# Editing a nanobody against a WYL domain protein

The target is a WYL domain-containing protein from Bacillaceae, possibly just one domain of it: MERAALAKFVEQQVTIIYMAKDGSLTKRQVKIERINEASVTGYCYLRKQLRTFRMDRILAIQPQRNMWRMSS

The starting binder is a 119-residue nanobody: EVQLVESGGGLVQPGGSLRLSCAASGFTIIDYGMSWVRQAPGKGLEWVSYIWEGSNNTNYADSVKGRFTISRDNSKNTLYLQMNSLRAEDTASYYCARVGRLGRYRSVWGQGTLVTVSS

The two are predicted to dock like this:
């Protein structure tokens, strides 16, 4: 995913679709902390720790602030 | 048993079109996020497109935006990839995948279908 498309989610809770090194595809809930050169550092809520995610392995992103959609 | 079976690949000239199908069994396709991923000969996996569960919300790699369309037909439990304006760089094996959820269940992949774009 392009750096510019990710930069607008800094400090936001998001759901990302991530392709791991072994080829698995998973949905993950993450708070984006910062954007690096070719990666994103974010807090992974499942693992309760900071993780580094490669930009080229992020397939899709959706903001968690879509909470009005959750209530409908 | 959960299975994904791709079809529709073949040889096509540049500028041509193909429609890939992914027949799903053992689960209801609208309940899961679904993805197309491709692998060019001798290269790593490259994601192509994603469709969110329960919606028509979609995402595309920049390399295919405006040329490829992901969709599903819930009555046939089938995922599609319409590929238009094909280029030599689109040559790859195309895989259909059911997206997993970290800590809950793994992704599921089909066997792939080969698309060759050559003049």
């Amino acid at each position: 995913m392009e750096r510019a498309a990710l930069a607008k989610f800094v400090e936001q809770q998001v759901t990302i679709i991530y392709m791991a090194k072994d080829g698995s595809l998973t949905k993950r809930q993450v708070k984006i902390e910062r954007i690096n050169e070719a990666s994103v550092t974010g807090y992974c809520y499942l693992r309760k720790q900071l993780r580094t995610f490669r930009m080229d392995r992020i397939l899709a992103i959706q903001p968690q602030r879509n909470m009005w959609r959750m209530s409908s | 048993e959960v299975q994904l079976v791709e079809s529709g690949g073949g040889l096509v000239q540049p500028g041509g079109s193909l429609r890939l199908s992914c027949a799903a069994s053992g689960f209801t396709i609208i309940d899961y996020g679904m993805s197309w991923v491709r692998q060019a000969p001798g290269k790593g996996l490259e994601w192509v497109s994603y469709i969110w569960e329960g919606s028509n919300n979609t995402n595309y790699a920049d390399s295919v935006k405006g040329r490829f369309t992901i969709s599903r037909d819930n009555s046939k439990n089938t995922l599609y990839l319409q590929m238009n304006s094909l280029r030599a760089e689109d040559t790859a094996s195309y895989y259909c995948a059911r997206v997993g959820r970290l800590g809950r269940y793994r992704s599921v992949w089909g066997q792939g279908t080969l698309v060759t774009v050559s003049s």

The site lies mostly on the target's strands. Binder Y50 and W52, in CDR2, cover target I17 and A60, while binder E53 forms a salt bridge with target K27. CDR3 runs along target L25 to R28, with hydrogen bonds joining the backbones. Numbering is sequential along each chain, rather than by an antibody scheme.

All structures and binding effects here are computed, not measured. Each candidate edits the baseline, meaning the best nanobody so far.

## 1. S35L and S107W

Does predicted binding improve with S35L and S107W? No, it declines sharply. Binder S35, in CDR1, only grazes target L25 and L59, while S107, in CDR3, rests against that same L25. The candidate has no reliable pose, so crowding by the larger side chains is only a guess.

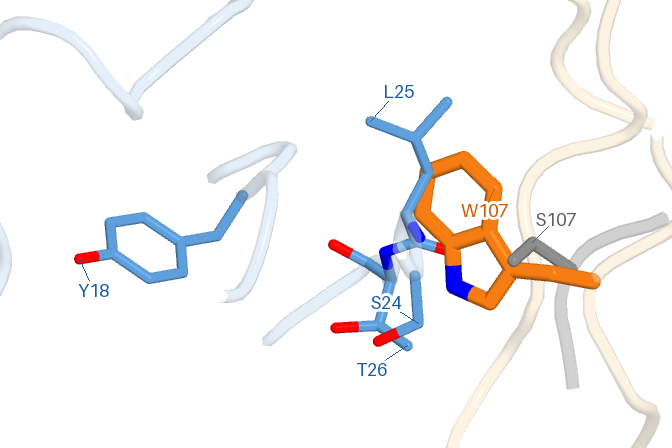
S107W laid onto the baseline's pose, with the old side chain gray, the new one orange, and target Y18, S24, L25 and T26 blue. Dashes in these pictures mark polar contacts in a single prediction; the discussion ignores those that don't recur across predictions.

## 2. V99A and L102M

Is the candidate with V99A and L102M a stronger binder? No, it is predicted to be far weaker. In CDR3, V99 sits against target I17, L25 and T26, and L102 against target R28 and L46. Alanine may leave a hydrophobic gap, but the new pose is uncertain and either edit could be responsible.

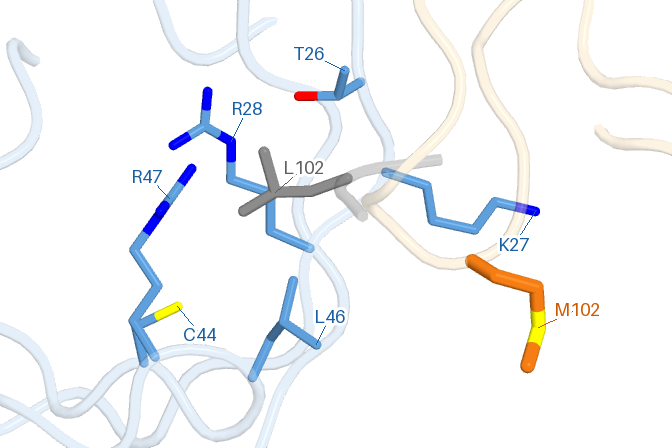
L102M laid onto the baseline's pose, near target K27, R28, L46 and R47.

## 3. W52K

Would W52K be worth keeping? No, predicted binding falls steeply. Binder W52 spreads across target T15, I17, A60, I61 and Q62. The lysine version cannot be placed with confidence, plausibly because a thin, charged side chain cannot replace a broad ring on this largely nonpolar patch.

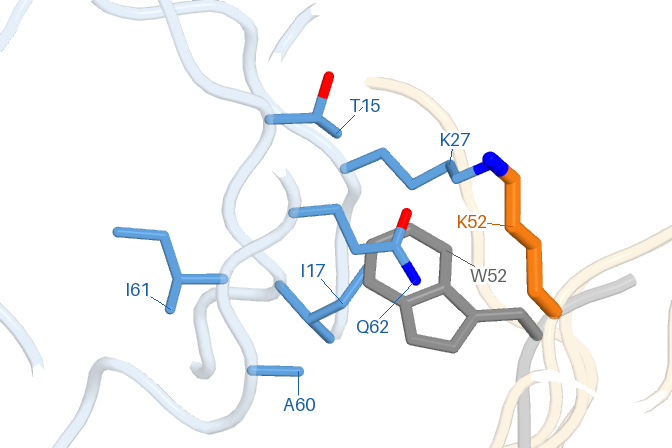
W52K with target T15, I17, A60, I61 and Q62.

## 4. V99I and G100L

Would switching to V99I and G100L improve the design? No, it is a predicted setback. Binder V99 packs beside target L25, and the backbone of binder G100 hydrogen-bonds to target L25 and K27. Such a close approach may leave little room for added bulk, though no dependable pose confirms it.

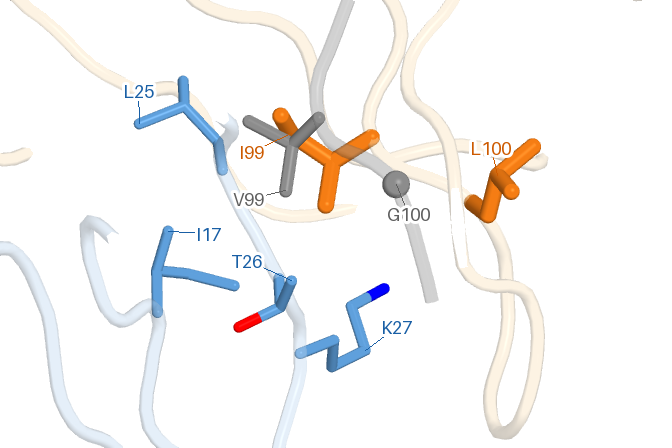
V99I and G100L with target I17, L25, T26 and K27.

## 5. S107T

Would S107T be expected to raise or lower binding? Raise it, most likely. Where the binder's serine leans on target L25, threonine packs against target S24 and hydrogen-bonds to the L25 backbone. Its extra methyl group may help orient the hydroxyl. S107T joins the baseline.

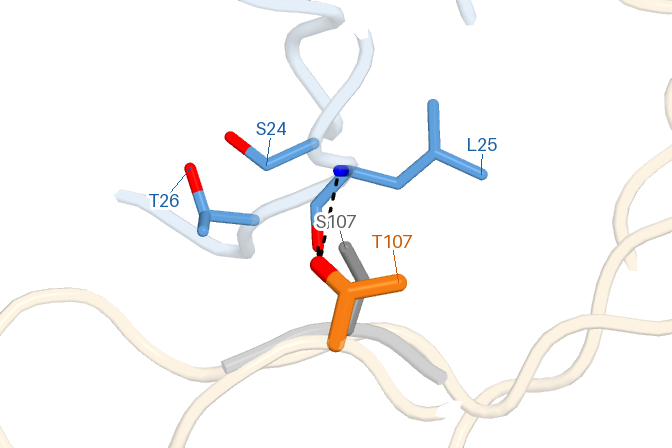
S107T with target S24, L25 and T26.

## 6. N57W and N59Y

Is the candidate with N57W and N59Y predicted to bind more strongly? No, it appears much weaker. In CDR2, position 57 goes from no lasting contact to touching target Q62. Binder Y59 keeps asparagine's contact with target A60 and adds a hydrogen bond to the backbone of target I61. These gains do not explain the decline.

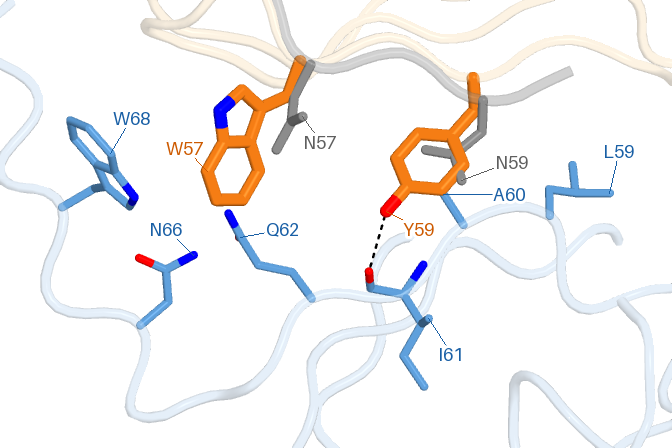
N57W and N59Y with target L59, A60, I61 and Q62.

## 7. Y50F and R101I

Compared with the baseline, do Y50F and R101I improve binding? Yes, predicted binding improves. Binder F50 covers target I17 and A60 as tyrosine does, so the hydroxyl looks dispensable. In CDR3, R101 holds a positive charge near target K27 with little contact, whereas I101 packs against that lysine. Relief of repulsion is a plausible reason, although neither edit is tested alone. Both carry forward.

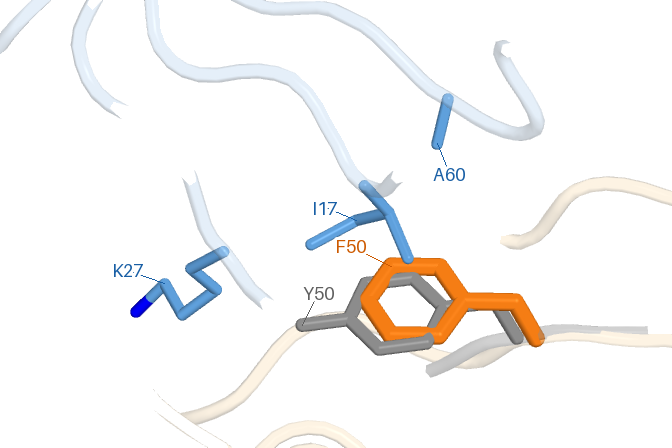
Y50F with target I17, K27 and A60.

## 8. F50Q and T107Y

Do F50Q and T107Y make a stronger binder? No, a far weaker one is predicted. Glutamine removes the ring over target I17 and A60, and tyrosine replaces the small residue bonded to the backbone of target L25. Either could hurt, and the new contacts are too uncertain to read.

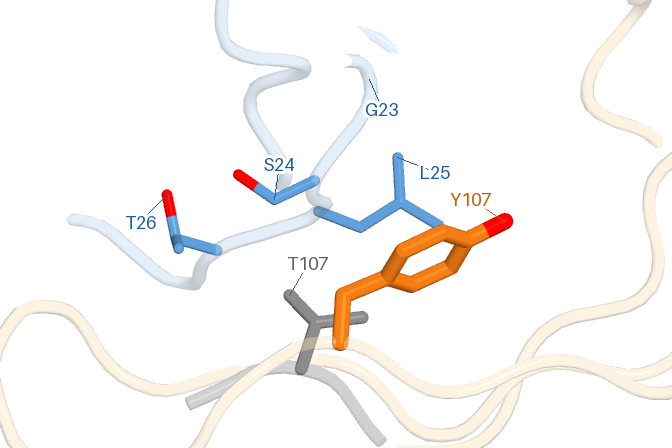
T107Y with target G23, S24, L25 and T26.

## 9. F50H and E53S

Are F50H and E53S worth adopting? No, computed binding drops heavily. Binder H50 keeps target I17 but loses A60, and binder S53 gives up the salt bridge to target K27. Nearby contacts shift in both directions, and binder G100 loses its backbone bond to target L25. Poorer packing and the missing charge pair may both contribute.

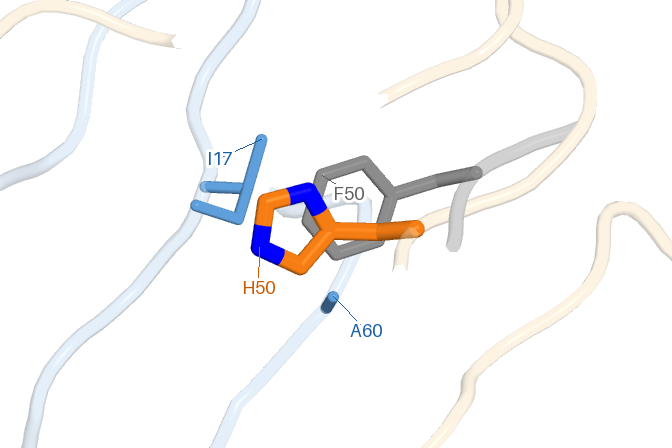
F50H with target I17 and A60.

## 10. E53W and G100Q

Would trading the baseline for E53W and G100Q be an improvement? No, it is a large predicted setback. Binder W53 loses the salt bridge and finds no stable contact. Binder Q100 keeps its backbone bond to target L25 and touches T26, but binder positions 100 and 102 lose their backbone bonds to target K27. CDR3 seems to come partly unzipped.

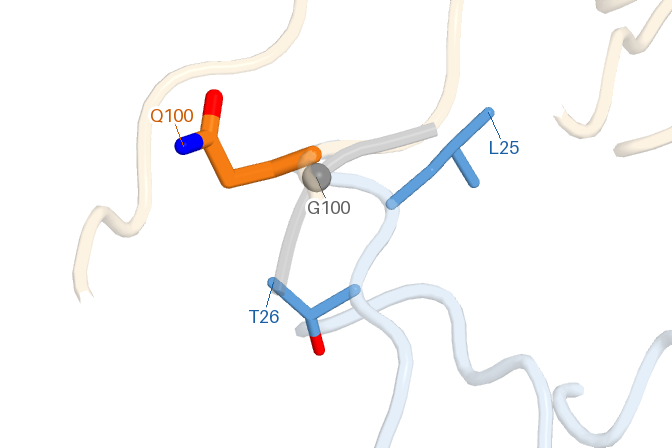
G100Q with target L25 and T26.

## 11. L102E and T107S

Should L102E and T107S raise or lower predicted binding? Neither; it stays about level. Binder E102 retains leucine's contacts and adds salt bridges to target R28, R47 and R51. Binder S107 keeps the hydrogen bond to target L25 but loses the packing on S24. Since T107S reverses an earlier gain, the edits may offset each other. The baseline stays.

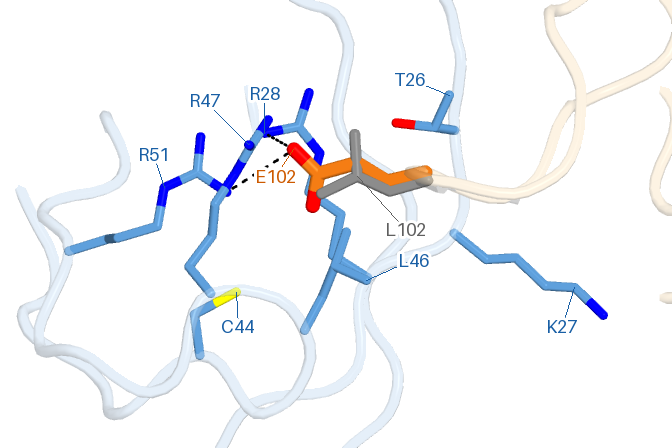
L102E with target K27, R28, L46, R47 and R51.

## 12. V99I and T107S

Is tighter binding predicted with V99I and T107S? No, it appears weaker. Like valine, binder I99 touches target I17, L25 and T26, while binder S107 again loses target S24. The return to serine could account for the decline, leaving isoleucine's own effect unclear.

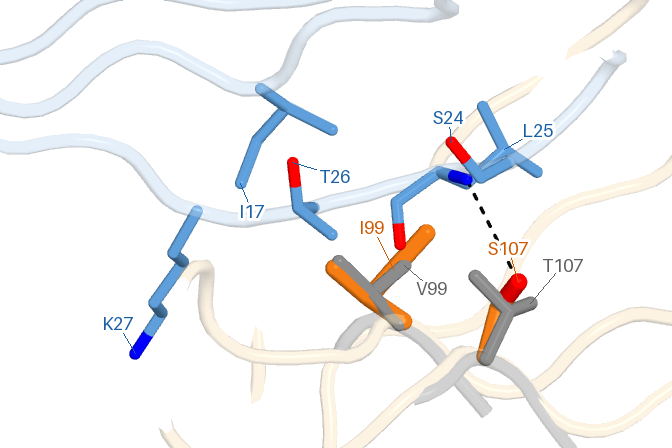
V99I and T107S with target I17, S24, L25 and T26.

## 13. N59D and G100E

Does the version with N59D and G100E improve on the baseline? No, modelled binding declines greatly. Binder N59 packs against target A60, which aspartate merely brushes. Binder E100 keeps the backbone bond to target L25 but loses the one to K27, and binder I101 slips off that lysine too. A side chain at 100 may again disturb the backbone pairing.

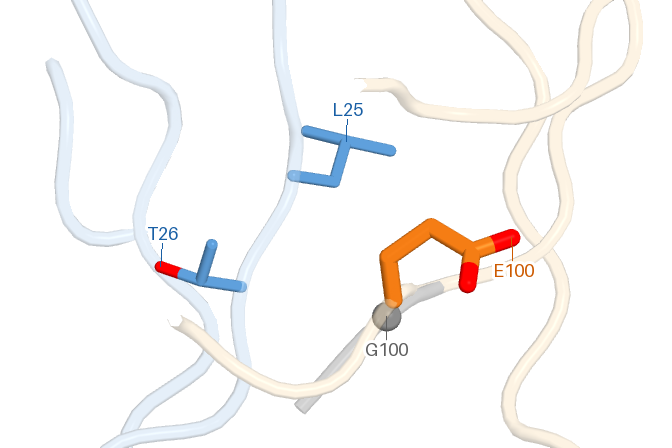
G100E with target L25 and T26.

## 14. G100M and G103P

Is the nanobody a stronger binder with G100M and G103P? No, it is predicted to be much weaker. Binder G100 pairs with the target strand, while G103 only skims target L46. No trustworthy pose emerges, perhaps because replacing these glycines restricts the shapes CDR3 can take.

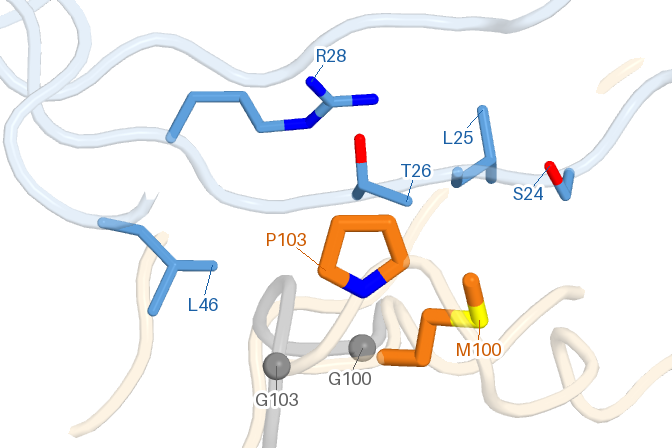
G100M and G103P with target L25, T26, R28 and L46.

## 15. I30F and L102E

Would I30F and L102E be worth keeping? Yes, predicted binding improves with them. Binder position 30, in CDR1, has no persistent target contact before or after. Binder E102 preserves the backbone bond to target K27 and the packing on R28 and L46, and adds salt bridges to target R28, R47 and R51. Charge pairing is the likelier explanation, now with binder T107 intact, but I30F could help indirectly. Both edits enter the baseline.

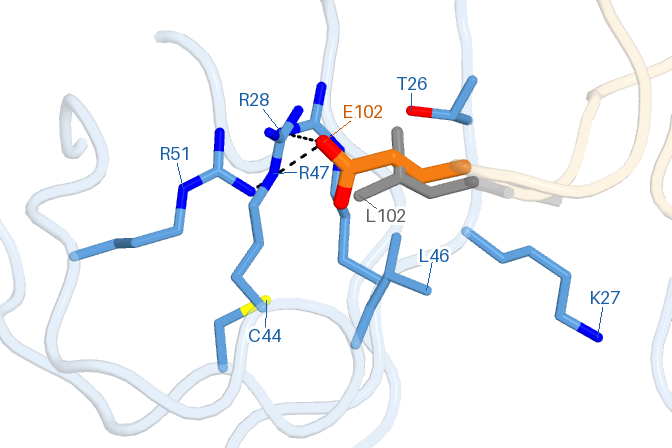
L102E with target K27, R28, L46, R47 and R51.

## 16. R104K

Would swapping in R104K improve the design? No, it is predicted to be a lateral change. This CDR3 position stays positively charged, and neither side chain settles against the target. The baseline keeps its arginine.

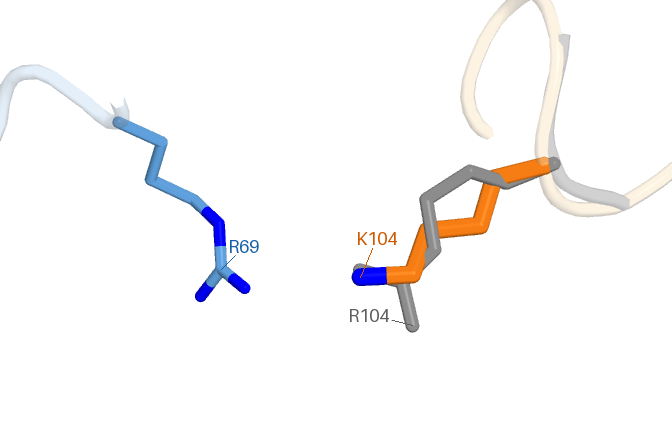
R104K with target R69.

## 17. N57I and T107S

Would N57I and T107S be expected to raise or lower binding? Lower it, and by a lot. Binder I57 gains only a glancing contact with target Q62, and binder S107 trades packing on target S24 for L25. Losing threonine probably contributes, but these small shifts do not explain so large a drop.

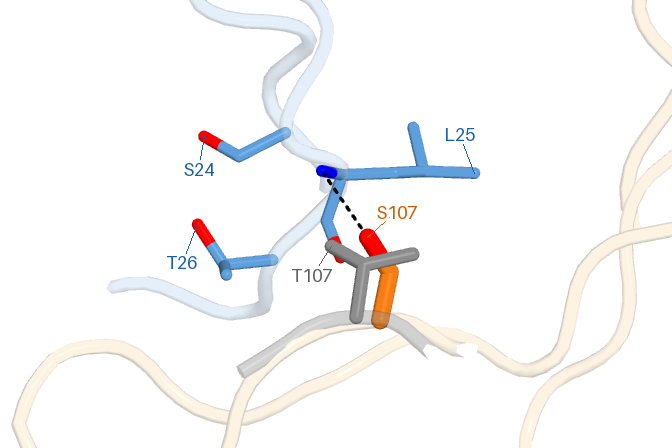
T107S with target S24, L25 and T26.

## What this target wants

The best design carries I30F, Y50F, R101I, L102E and S107T. Its interface is confidently modelled, and it is predicted to bind far better than the starting nanobody.

Its sequence is: EVQLVESGGGLVQPGGSLRLSCAASGFTIFDYGMSWVRQAPGKGLEWVSFIWEGSNNTNYADSVKGRFTISRDNSKNTLYLQMNSLRAEDTASYYCARVGIEGRYRTVWGQGTLVTVSS

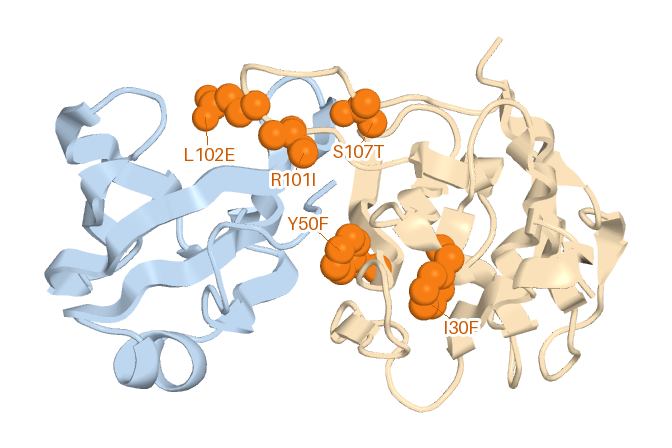
The final complex, with the target pale blue, the binder pale orange and side chains that differ from the start as orange spheres.

The predictions favor aromatic cover for the patch around target I17 and A60, supplied by binder F50 and W52, with hydrophobic V99 alongside. From the binder's framework, L45, W47 and W109 rest on target M19, L59 and G23, respectively.

They also favor a CDR3 whose backbone pairs with target L25 and K27, with glycine at binder position 100. At binder position 107, threonine outperforms serine in a direct comparison.

The target's basic residues appear to prefer acidic or neutral neighbors: binder E53 and I101 at target K27, and binder E102 among target R28, R47 and R51. This evidence comes from paired edits, so each residue's share is uncertain.

The clearest edit to avoid is W52K. Predicted binding also falls in every candidate that replaces binder G100, removes E53, puts glutamine or histidine at 50, or alters N57, N59 or V99, though always alongside a second edit.